# Mutating a minibinder against a Porphyromonas CinA protein

The target was the CinA C-terminal domain-containing protein from Porphyromonas.

Target sequence: MGQVERLYKEVAELLKERGATLATAESCTGGRIASLLTQVAGASEWYRGGVVAYTREAKVHVLGVPEEELSDGLVSERCAIAMARAAADRFGADFALSTTGVCGPSSSEGVLPCGAWIGCASGGQSKAFFFQAPDQGRQQNIEAVAVAALQLLLQTLRTKR

Starting binder sequence: MLKELFKEYKLTEEQQEDFRDFLSLFMGENLDGDYSPKEEEMVYQIILFFVPQVRQQEKEERQ

A model of the two together, with the target as the first chain:
């Protein structure tokens, strides 16, 4: 069993143990987090769903991110926080993950590939952390950001709160 | 290299094991060998994502 498979299976088990639900709001990862999570049979018990909010317009009009939260740009801490909060609210989920970043080959908004803000909403709070890794090519970078997001969720679920 | 980083960032044994698990997602199963320059850069970048998370968790656990 590969390390990534163990990661998303452990996330699923912890959510089930808590009786908790998860939603996702993905930009740069393009739905890869949702794809990994739904490889677990029975995921509908804890995974509510997600939105691929790939453009500014999708973030505002589909996901429901307030326009003022984009004032620092689309690849920003503020945007990632707002995306995760919006996903949690839209799906009525206890936890939410968000990704917004640059997987290359070009840089954007002052961020080099592979670089992304990864947000996590839980307990009425939303936080984001910046992930940077060497550029391994677009497909590998998308995978790296998705895996980092799942690891952030795992750390959040393991906290003794 | 990992021992030096663990001392620099003052990671507990539990946090060190968590970081090793996290790092293996990017570098594969064998973390005991010599690192190439590209692998060293990966380690330096990945720990910068990991440490703020554990510091936030420590603050929350003290409440």
């Amino acid at each position: 069993m590969g390390q990534v498979e163990r990661l998303y299976k452990e996330v699923a088990e912890l959510l089930k143990e808590r009786g908790a639900t998860l939603a996702t709001a993905e930009s740069c990862t393009g739905g890869r987090i949702a794809s990994l999570l739904t490889q677990v049979a029975g995921a509908s018990e804890w995974y509510r769903g997600g939105v691929v909010a790939y453009t500014r317009e999708a973030k505002v009009h589909v996901l429901g991110v307030p326009e003022e939260e984009l004032s620092d740009g689309l690849v920003s801490e503020r945007c990632a926080i707002a995306m995760a909060r919006a996903a949690a609210d839209r799906f009525g989920a206890d936890f939410a993950l968000s990704t917004t970043g640059v997987c290359g080959p070009s840089s954007s908004e002052g961020v080099l590939p592979c670089g992304a803000w990864i947000g996590c909403a839980s307990g009425g709070q939303s936080k984001a952390f910046f992930f940077q890794a060497p550029d391994q090519g677009r497909q590998q970078n998308i995978e790296a950001v998705a895996v980092a997001a799942l690891q952030l969720l795992l750390q959040t679920l393991r906290t003794k709160r | 290299m990992l021992k030096e980083l663990f001392k620099e960032y003052k990671l507990t044994e539990e946090q060190q094991e968590d970081f090793r698990d996290f790092l293996s997602l990017f570098m594969g199963e064998n973390l005991d060998g010599d690192y190439s320059p590209k692998e060293e850069e990966m380690v330096y970048q990945i720990i910068l994502f990991f440490v703020p998370q554990v510091r936030q968790q420590e603050k929350e656990e003290r409440q």

All structures and binding effects here were computed rather than measured, and may not hold in reality.

## Round 1: p.Gln45Phe and p.Gln53Tyr

With p.Gln45Phe and p.Gln53Tyr, both in the binder's third helix, the modelled interface deteriorated sharply. Phe45 still lay against target Gln132 and Ala133 and reached Pro134, but lost glutamine's hydrogen bond to the Ala133 backbone. Tyr53 kept target Phe129 and Leu152, added Gln155 and hydrogen-bonded to Thr156.

Nearby packing shifted, with binder Phe49 leaving target Ala148 and binder Pro52 leaving target Phe129. The larger rings may have unsettled the helix, though neither could be blamed individually. The starting design remained the baseline.

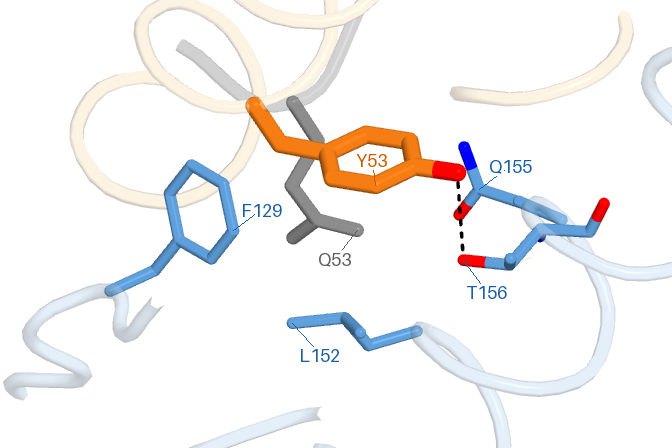
p.Gln53Tyr, with the old side chain in gray, the new one in orange, and target Phe129, Leu152, Gln155 and Thr156 in blue. Throughout, dashed lines are the polar contacts of just the one model drawn; only those that persist from model to model count as bonds in the text.

## Round 2: p.Ile46Val

The third-helix mutation p.Ile46Val underperformed badly in silico. Ile46 had rested against target Phe131, whereas the valine variant could not be placed reliably on the target. Valine is just one carbon smaller, which suggests that this hydrophobic contact needed isoleucine's full reach.

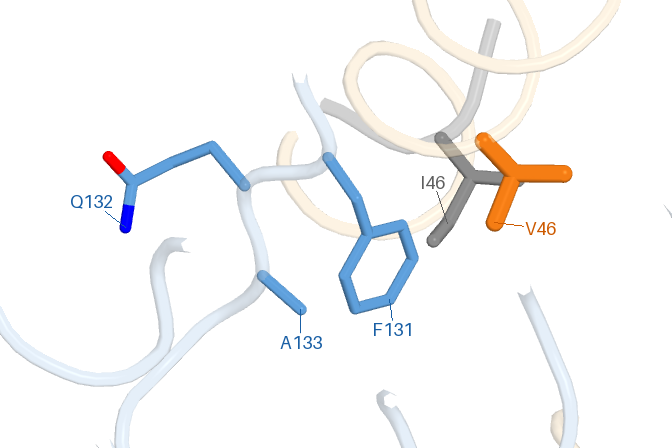
p.Ile46Val overlaid on the baseline pose, beside target Phe131, Gln132 and Ala133.

## Round 3: p.Glu8Lys

Reversing a charge in the first helix with p.Glu8Lys made the modelled interface deteriorate severely. Glu8 had no stable contact with the target, yet the variant's binding position became uncertain. The contacts did not explain this, although an effect on the binder's own fold or overall charge was possible.

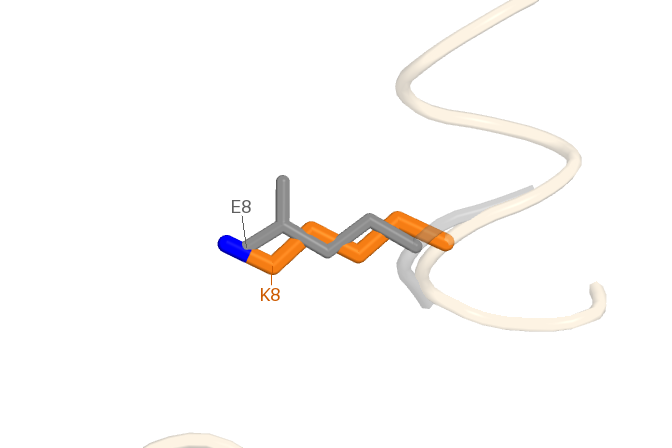
p.Glu8Lys overlaid on the baseline pose, with no target residue near enough to draw.

## Round 4: p.Phe49Leu and p.Gln63Asp

A design combining p.Phe49Leu in the third helix with p.Gln63Asp at the C-terminus greatly underperformed in silico. Phe49 had nestled among target Ile118, Phe129, Phe130, Phe131 and Ala148, while Gln63 only grazed target Arg161. No dependable arrangement emerged for the variant. Leucine is hydrophobic but lacks a broad aromatic face, a plausible cause that could not be separated from the terminal change.

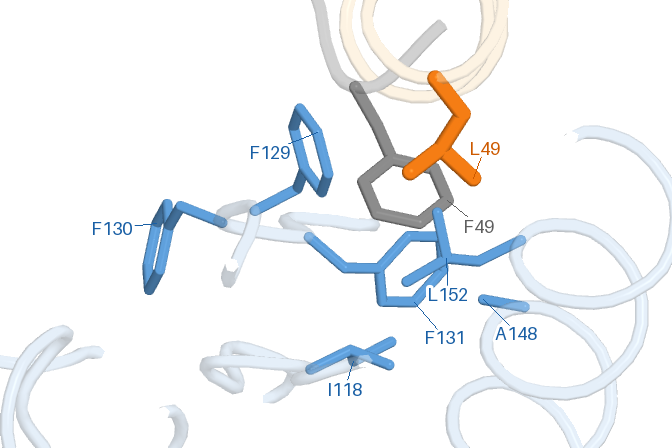
p.Phe49Leu overlaid on the baseline pose, among target Ile118, Phe129, Phe130, Phe131, Ala148 and Leu152.

## Round 5: p.Phe26Lys and p.Gln63Arg

Next came p.Phe26Lys in the second helix and p.Gln63Arg at the terminus, and the modelled interface deteriorated steeply. Phe26 had covered target Phe131, Ala144 and Val147, and the variant had no convincing docked position. Burying a charge against that nonpolar patch was probably costly, though Arg63 may have contributed.

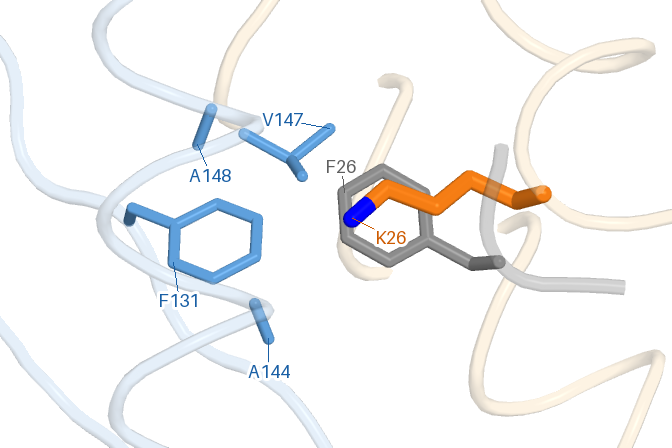
p.Phe26Lys with target Phe131, Ala144, Val147 and Ala148.

## Round 6: p.Phe50Tyr and p.Lys59Arg

Together, the third-helix mutations p.Phe50Tyr and p.Lys59Arg outperformed the baseline in silico. Phe50 had brushed target Gln155, and Tyr50 lightly touched Gln151 as well. Neither lysine nor arginine at position 59 engaged the target consistently.

Binder Gln53 gained a hydrogen bond to target Gln151, while binder Gln45 lost its bond to target Ala133 and binder Glu60 its salt bridge to target Lys127. Tyrosine's hydroxyl may have suited the polar glutamines, but its effect was not isolated. Both mutations entered the baseline.

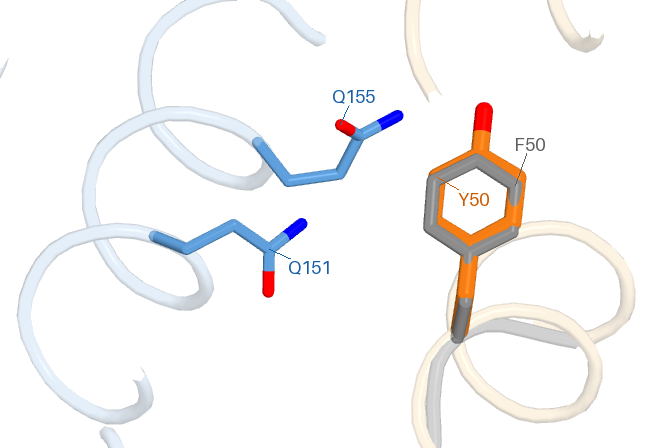
p.Phe50Tyr beside target Gln151 and Gln155.

## Round 7: p.Gln45Asn

Shortening a third-helix side chain with p.Gln45Asn left the modelled interface about the same. Asparagine kept the amide group and, like glutamine, lay against target Gln132 and Ala133, so the extra length seemed dispensable. The baseline kept Gln45.

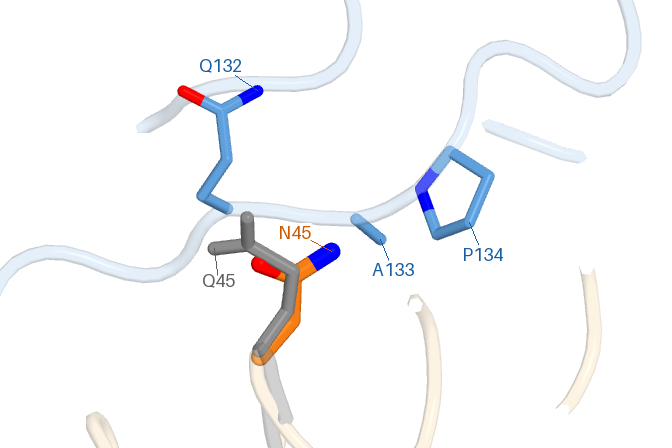
p.Gln45Asn alongside target Gln132, Ala133 and Pro134.

## Round 8: p.Glu41Lys

The charge reversal p.Glu41Lys, early in the third helix, roughly matched the baseline in silico and was not adopted. Both side chains leaned on target Pro134. Proline offers no charged partner, which may be why either sign was tolerated.

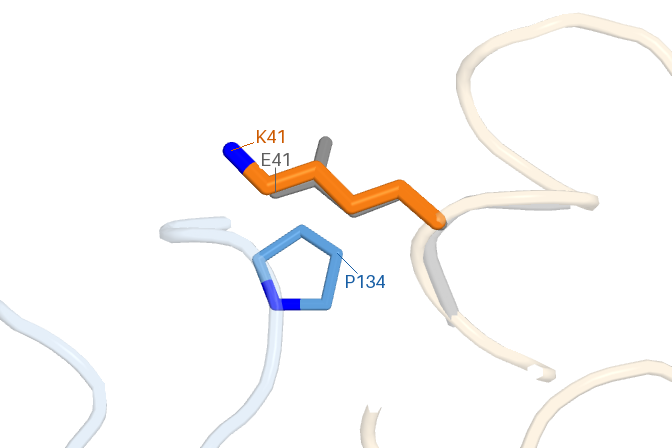
p.Glu41Lys next to target Pro134.

## Round 9: p.Val54Ala

After p.Val54Ala in the third helix, the modelled interface deteriorated markedly. Val54 had only skimmed target Gln155, and alanine made no lasting contact. Binder Tyr50 settled against that glutamine and binder Glu60 regained target Lys127, while binder Gln53 lost its bond to target Gln151. These mixed changes did not readily explain so large a decline. Valine may have supported the binder's own packing.

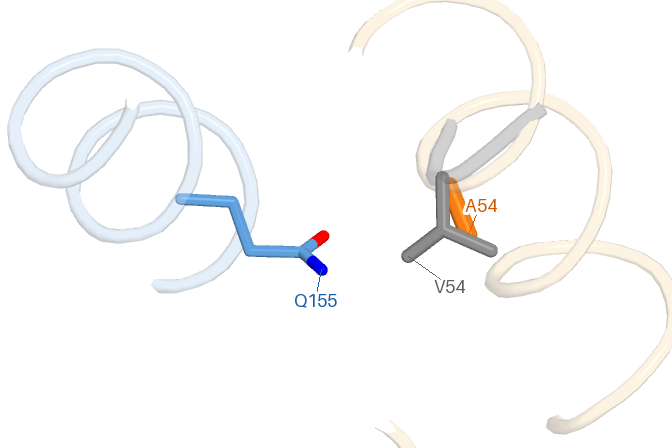
p.Val54Ala near target Gln155.

## Round 10: p.Glu29Asp and p.Phe49Ala

Pairing the loop mutation p.Glu29Asp with p.Phe49Ala gave a design that heavily underperformed in silico. Glu29 had packed against target Gln3 and formed a salt bridge with Arg6, whereas the shorter aspartate only hydrogen-bonded to Gln3. Of the target cluster around Phe49, alanine retained just Phe131. Emptying that hydrophobic site was probably costly, but the lost salt bridge could also have mattered.

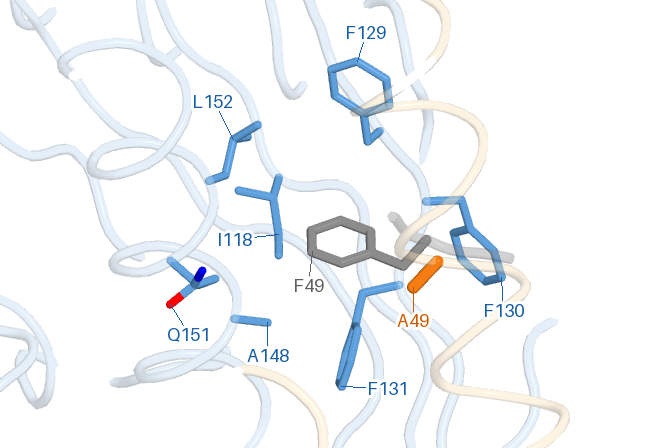
p.Phe49Ala among target residues including Ile118, Phe129, Phe130, Phe131 and Ala148.

## Round 11: p.Glu41Ser

With p.Glu41Ser, the modelled interface held roughly steady. The small serine scarcely reached target Pro134, where glutamate had packed, and binder Gln45 recovered its hydrogen bond to the target's Ala133 backbone. Position 41 again appeared permissive, and the baseline was unchanged.

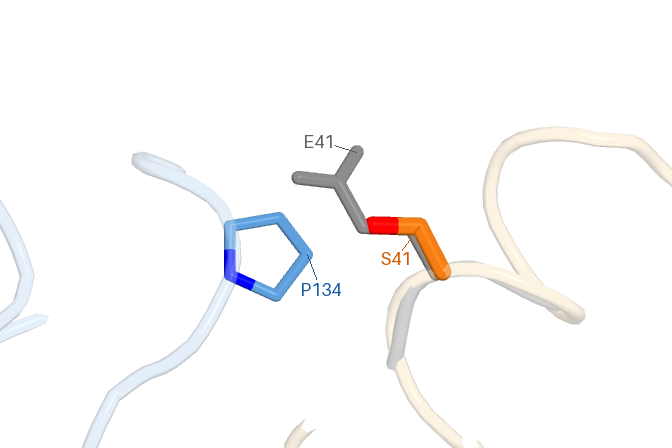
p.Glu41Ser beside target Pro134.

## Round 12: p.Phe22Trp

Enlarging a second-helix ring through p.Phe22Trp caused a major deterioration of the modelled interface. Tryptophan met target Gln151 just as phenylalanine had, and binder Met42 gained target Ala133. However, binder Glu29 lost both target Gln3 and Arg6. The bulkier indole may have shifted the binder enough to draw its loop away from the target's N-terminal helix.

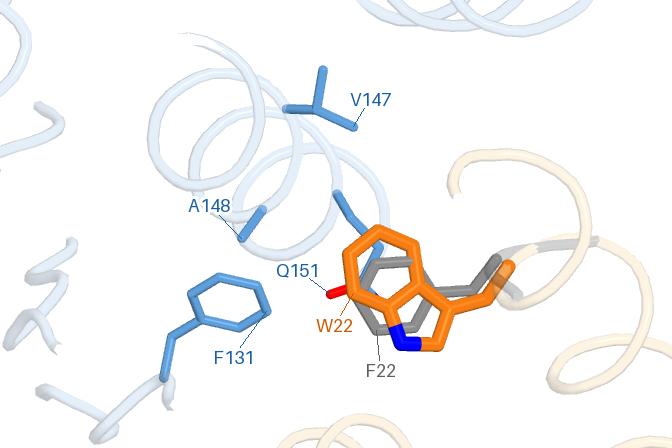
p.Phe22Trp with target Phe131, Val147, Ala148 and Gln151.

## Round 13: p.Gln45Val and p.Arg59Lys

The combination of p.Gln45Val and the reversion p.Arg59Lys underperformed in silico. Val45 kept target Gln132 and Ala133 and added Phe131, while position 59 still had no regular partner. Valine's weaker preference for helices may have outweighed the extra packing, or arginine may have helped indirectly. The pair left that unresolved.

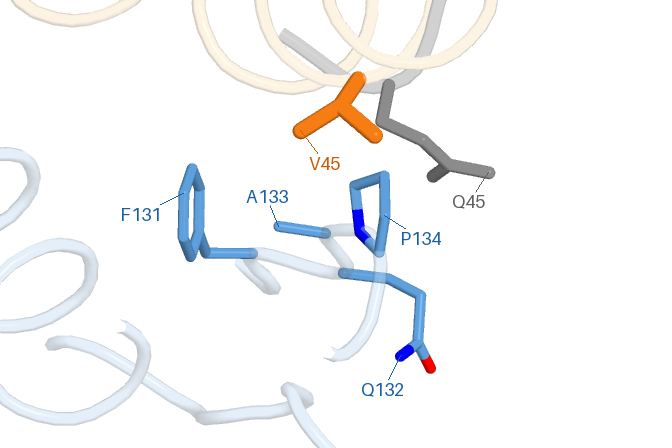
p.Gln45Val alongside target Phe131, Gln132, Ala133 and Pro134.

## Round 14: p.Gly28Ser

In the loop after the second helix, p.Gly28Ser made no appreciable difference in silico and was set aside. Glycine's faint contact with target Gln3 disappeared, as did the salt bridge from binder Glu29 to target Arg6. That bridge therefore seemed unlikely to explain the declines in rounds 10 and 12 by itself.

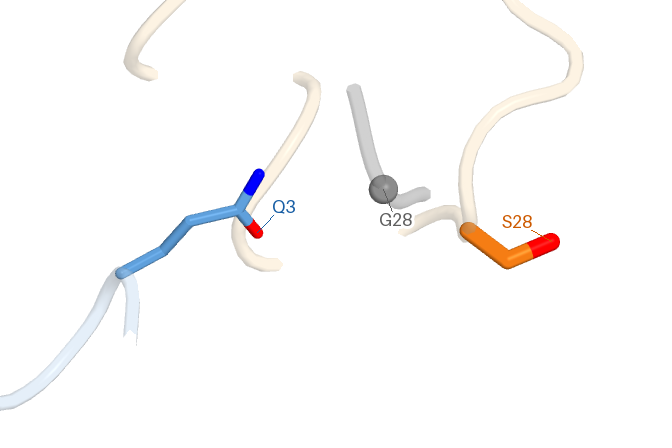
p.Gly28Ser near target Gln3.

## Round 15: p.Leu25Ile and p.Phe26Leu

The neighbouring second-helix mutations p.Leu25Ile and p.Phe26Leu performed on a par with the baseline in silico. Ile25 preserved contacts with target Gln3, Val4, Leu7 and Val147, and Leu26 with target Phe131, Ala144 and Val147. Binder Phe22 also reached Val147. This patch apparently accepted other sizeable hydrophobic side chains, at least as a pair. Neither mutation was carried forward.

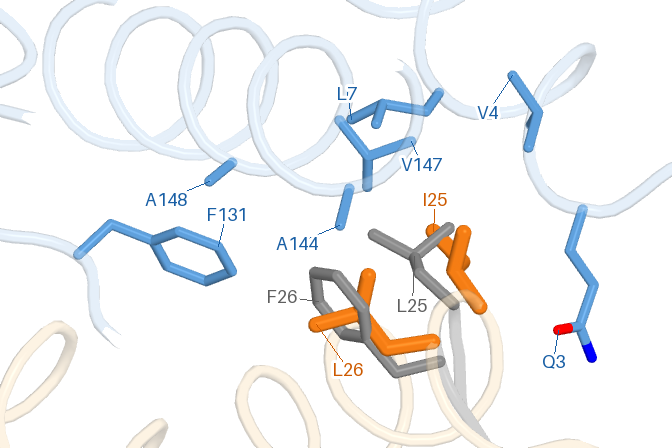
p.Leu25Ile and p.Phe26Leu facing target Gln3, Val4, Leu7, Phe131, Ala144, Val147 and Ala148.

## Round 16: p.Leu25Lys and p.Phe49Lys

When p.Leu25Lys and p.Phe49Lys were introduced together, the modelled interface deteriorated drastically. Leu25 had sat against the target's helices around Val4 and Val147, and Phe49 against its phenylalanine-rich strand. With both replaced, no trustworthy complex was predicted. Either lysine could have been responsible, since a charged group pays heavily for leaving water to meet a nonpolar surface.

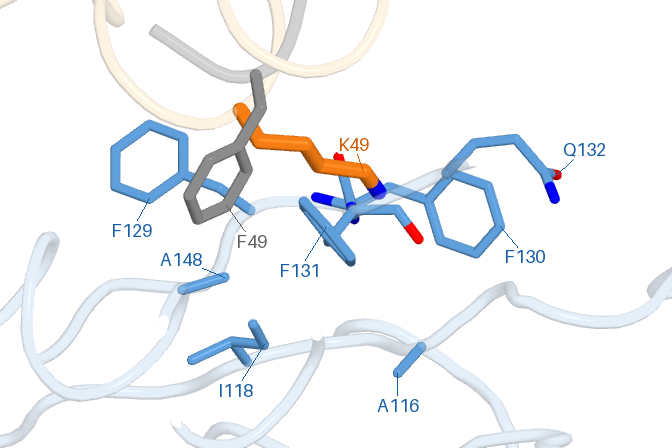
p.Phe49Lys overlaid on the baseline pose, among target residues including Ile118, Phe129, Phe130, Phe131 and Ala148.

## Round 17: p.Gln53His

In the third helix, p.Gln53His underperformed by a wide margin in silico. Histidine kept target Phe129 and Leu152 and added Gln155, but lacked glutamine's hydrogen bond to Gln151. Binder Glu60 regained its salt bridge with target Lys127. The contacts alone gave no clear cause, though the tyrosine in round 1 also hinted that a rigid ring might fit poorly here.

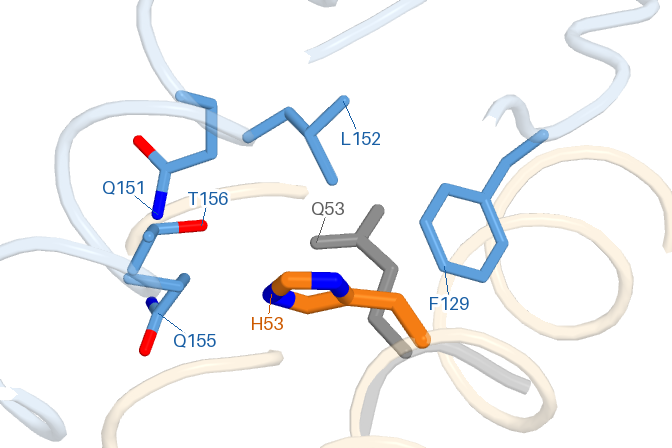
p.Gln53His with target Phe129, Gln151, Leu152, Gln155 and Thr156.

## Round 18: p.Gln53Ile

At the same position, p.Gln53Ile improved the modelled interface and joined the baseline. Isoleucine gave up the hydrogen bond to target Gln151 and packed against Phe129, Leu152 and Gln155. Binder Glu60 recovered target Lys127, and binder Glu61 gained packing and a hydrogen bond to the backbone at target Lys160.

Histidine had touched the same target residues, so the difference probably lay in shape and polarity. A branched, nonpolar side chain may have fitted more comfortably against phenylalanine and leucine.

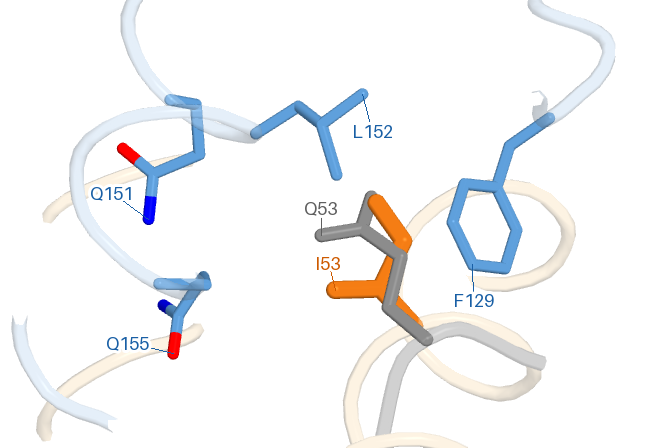
p.Gln53Ile with target Phe129, Gln151, Leu152 and Gln155.

## The design with p.Phe50Tyr, p.Gln53Ile and p.Lys59Arg

The best design overall carried p.Phe50Tyr, p.Gln53Ile and p.Lys59Arg. It far outperformed the starting binder in silico, and its interface was predicted with confidence.

Final binder sequence: MLKELFKEYKLTEEQQEDFRDFLSLFMGENLDGDYSPKEEEMVYQIILFYVPIVRQQEREERQ

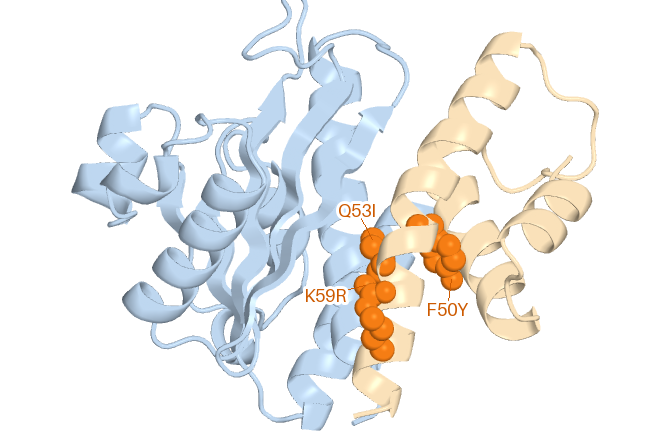
The whole final complex, with the target in pale blue, the binder in pale orange and side chains that differ from the start as orange spheres.

## What this target wants from a binder

The predictions favored a well-filled hydrophobic centre. Binder Phe49 lay against target Ile118, Phe129 to Phe131 and Ala148, with binder Ile46 also on Phe131. Shortening Ile46 was costly, and every design replacing Phe49 fared much worse, although each carried a second mutation. Binder positions 25 and 26 appeared to need substantial nonpolar side chains facing target Val4, Phe131, Ala144 and Val147, with some freedom of shape.

Beside that centre, the predictions favored isoleucine at binder position 53, phenylalanine over tryptophan at 22 and valine over alanine at 54. Tyr50 and Arg59 were supported only as a pair. At the rim, position 41 tolerated either charge or serine, and 45 either amide. Binder Asp18, Glu29 and Glu60 formed salt bridges with target Arg158, Arg6 and Lys127, respectively, though none was shown to be essential.

The changes to avoid, on these predictions, were lysines on the hydrophobic face, smaller side chains at 46 or 49, and rings at 53. They also favored keeping binder Glu8 and Val54, both of which mattered despite little or no contact with the target.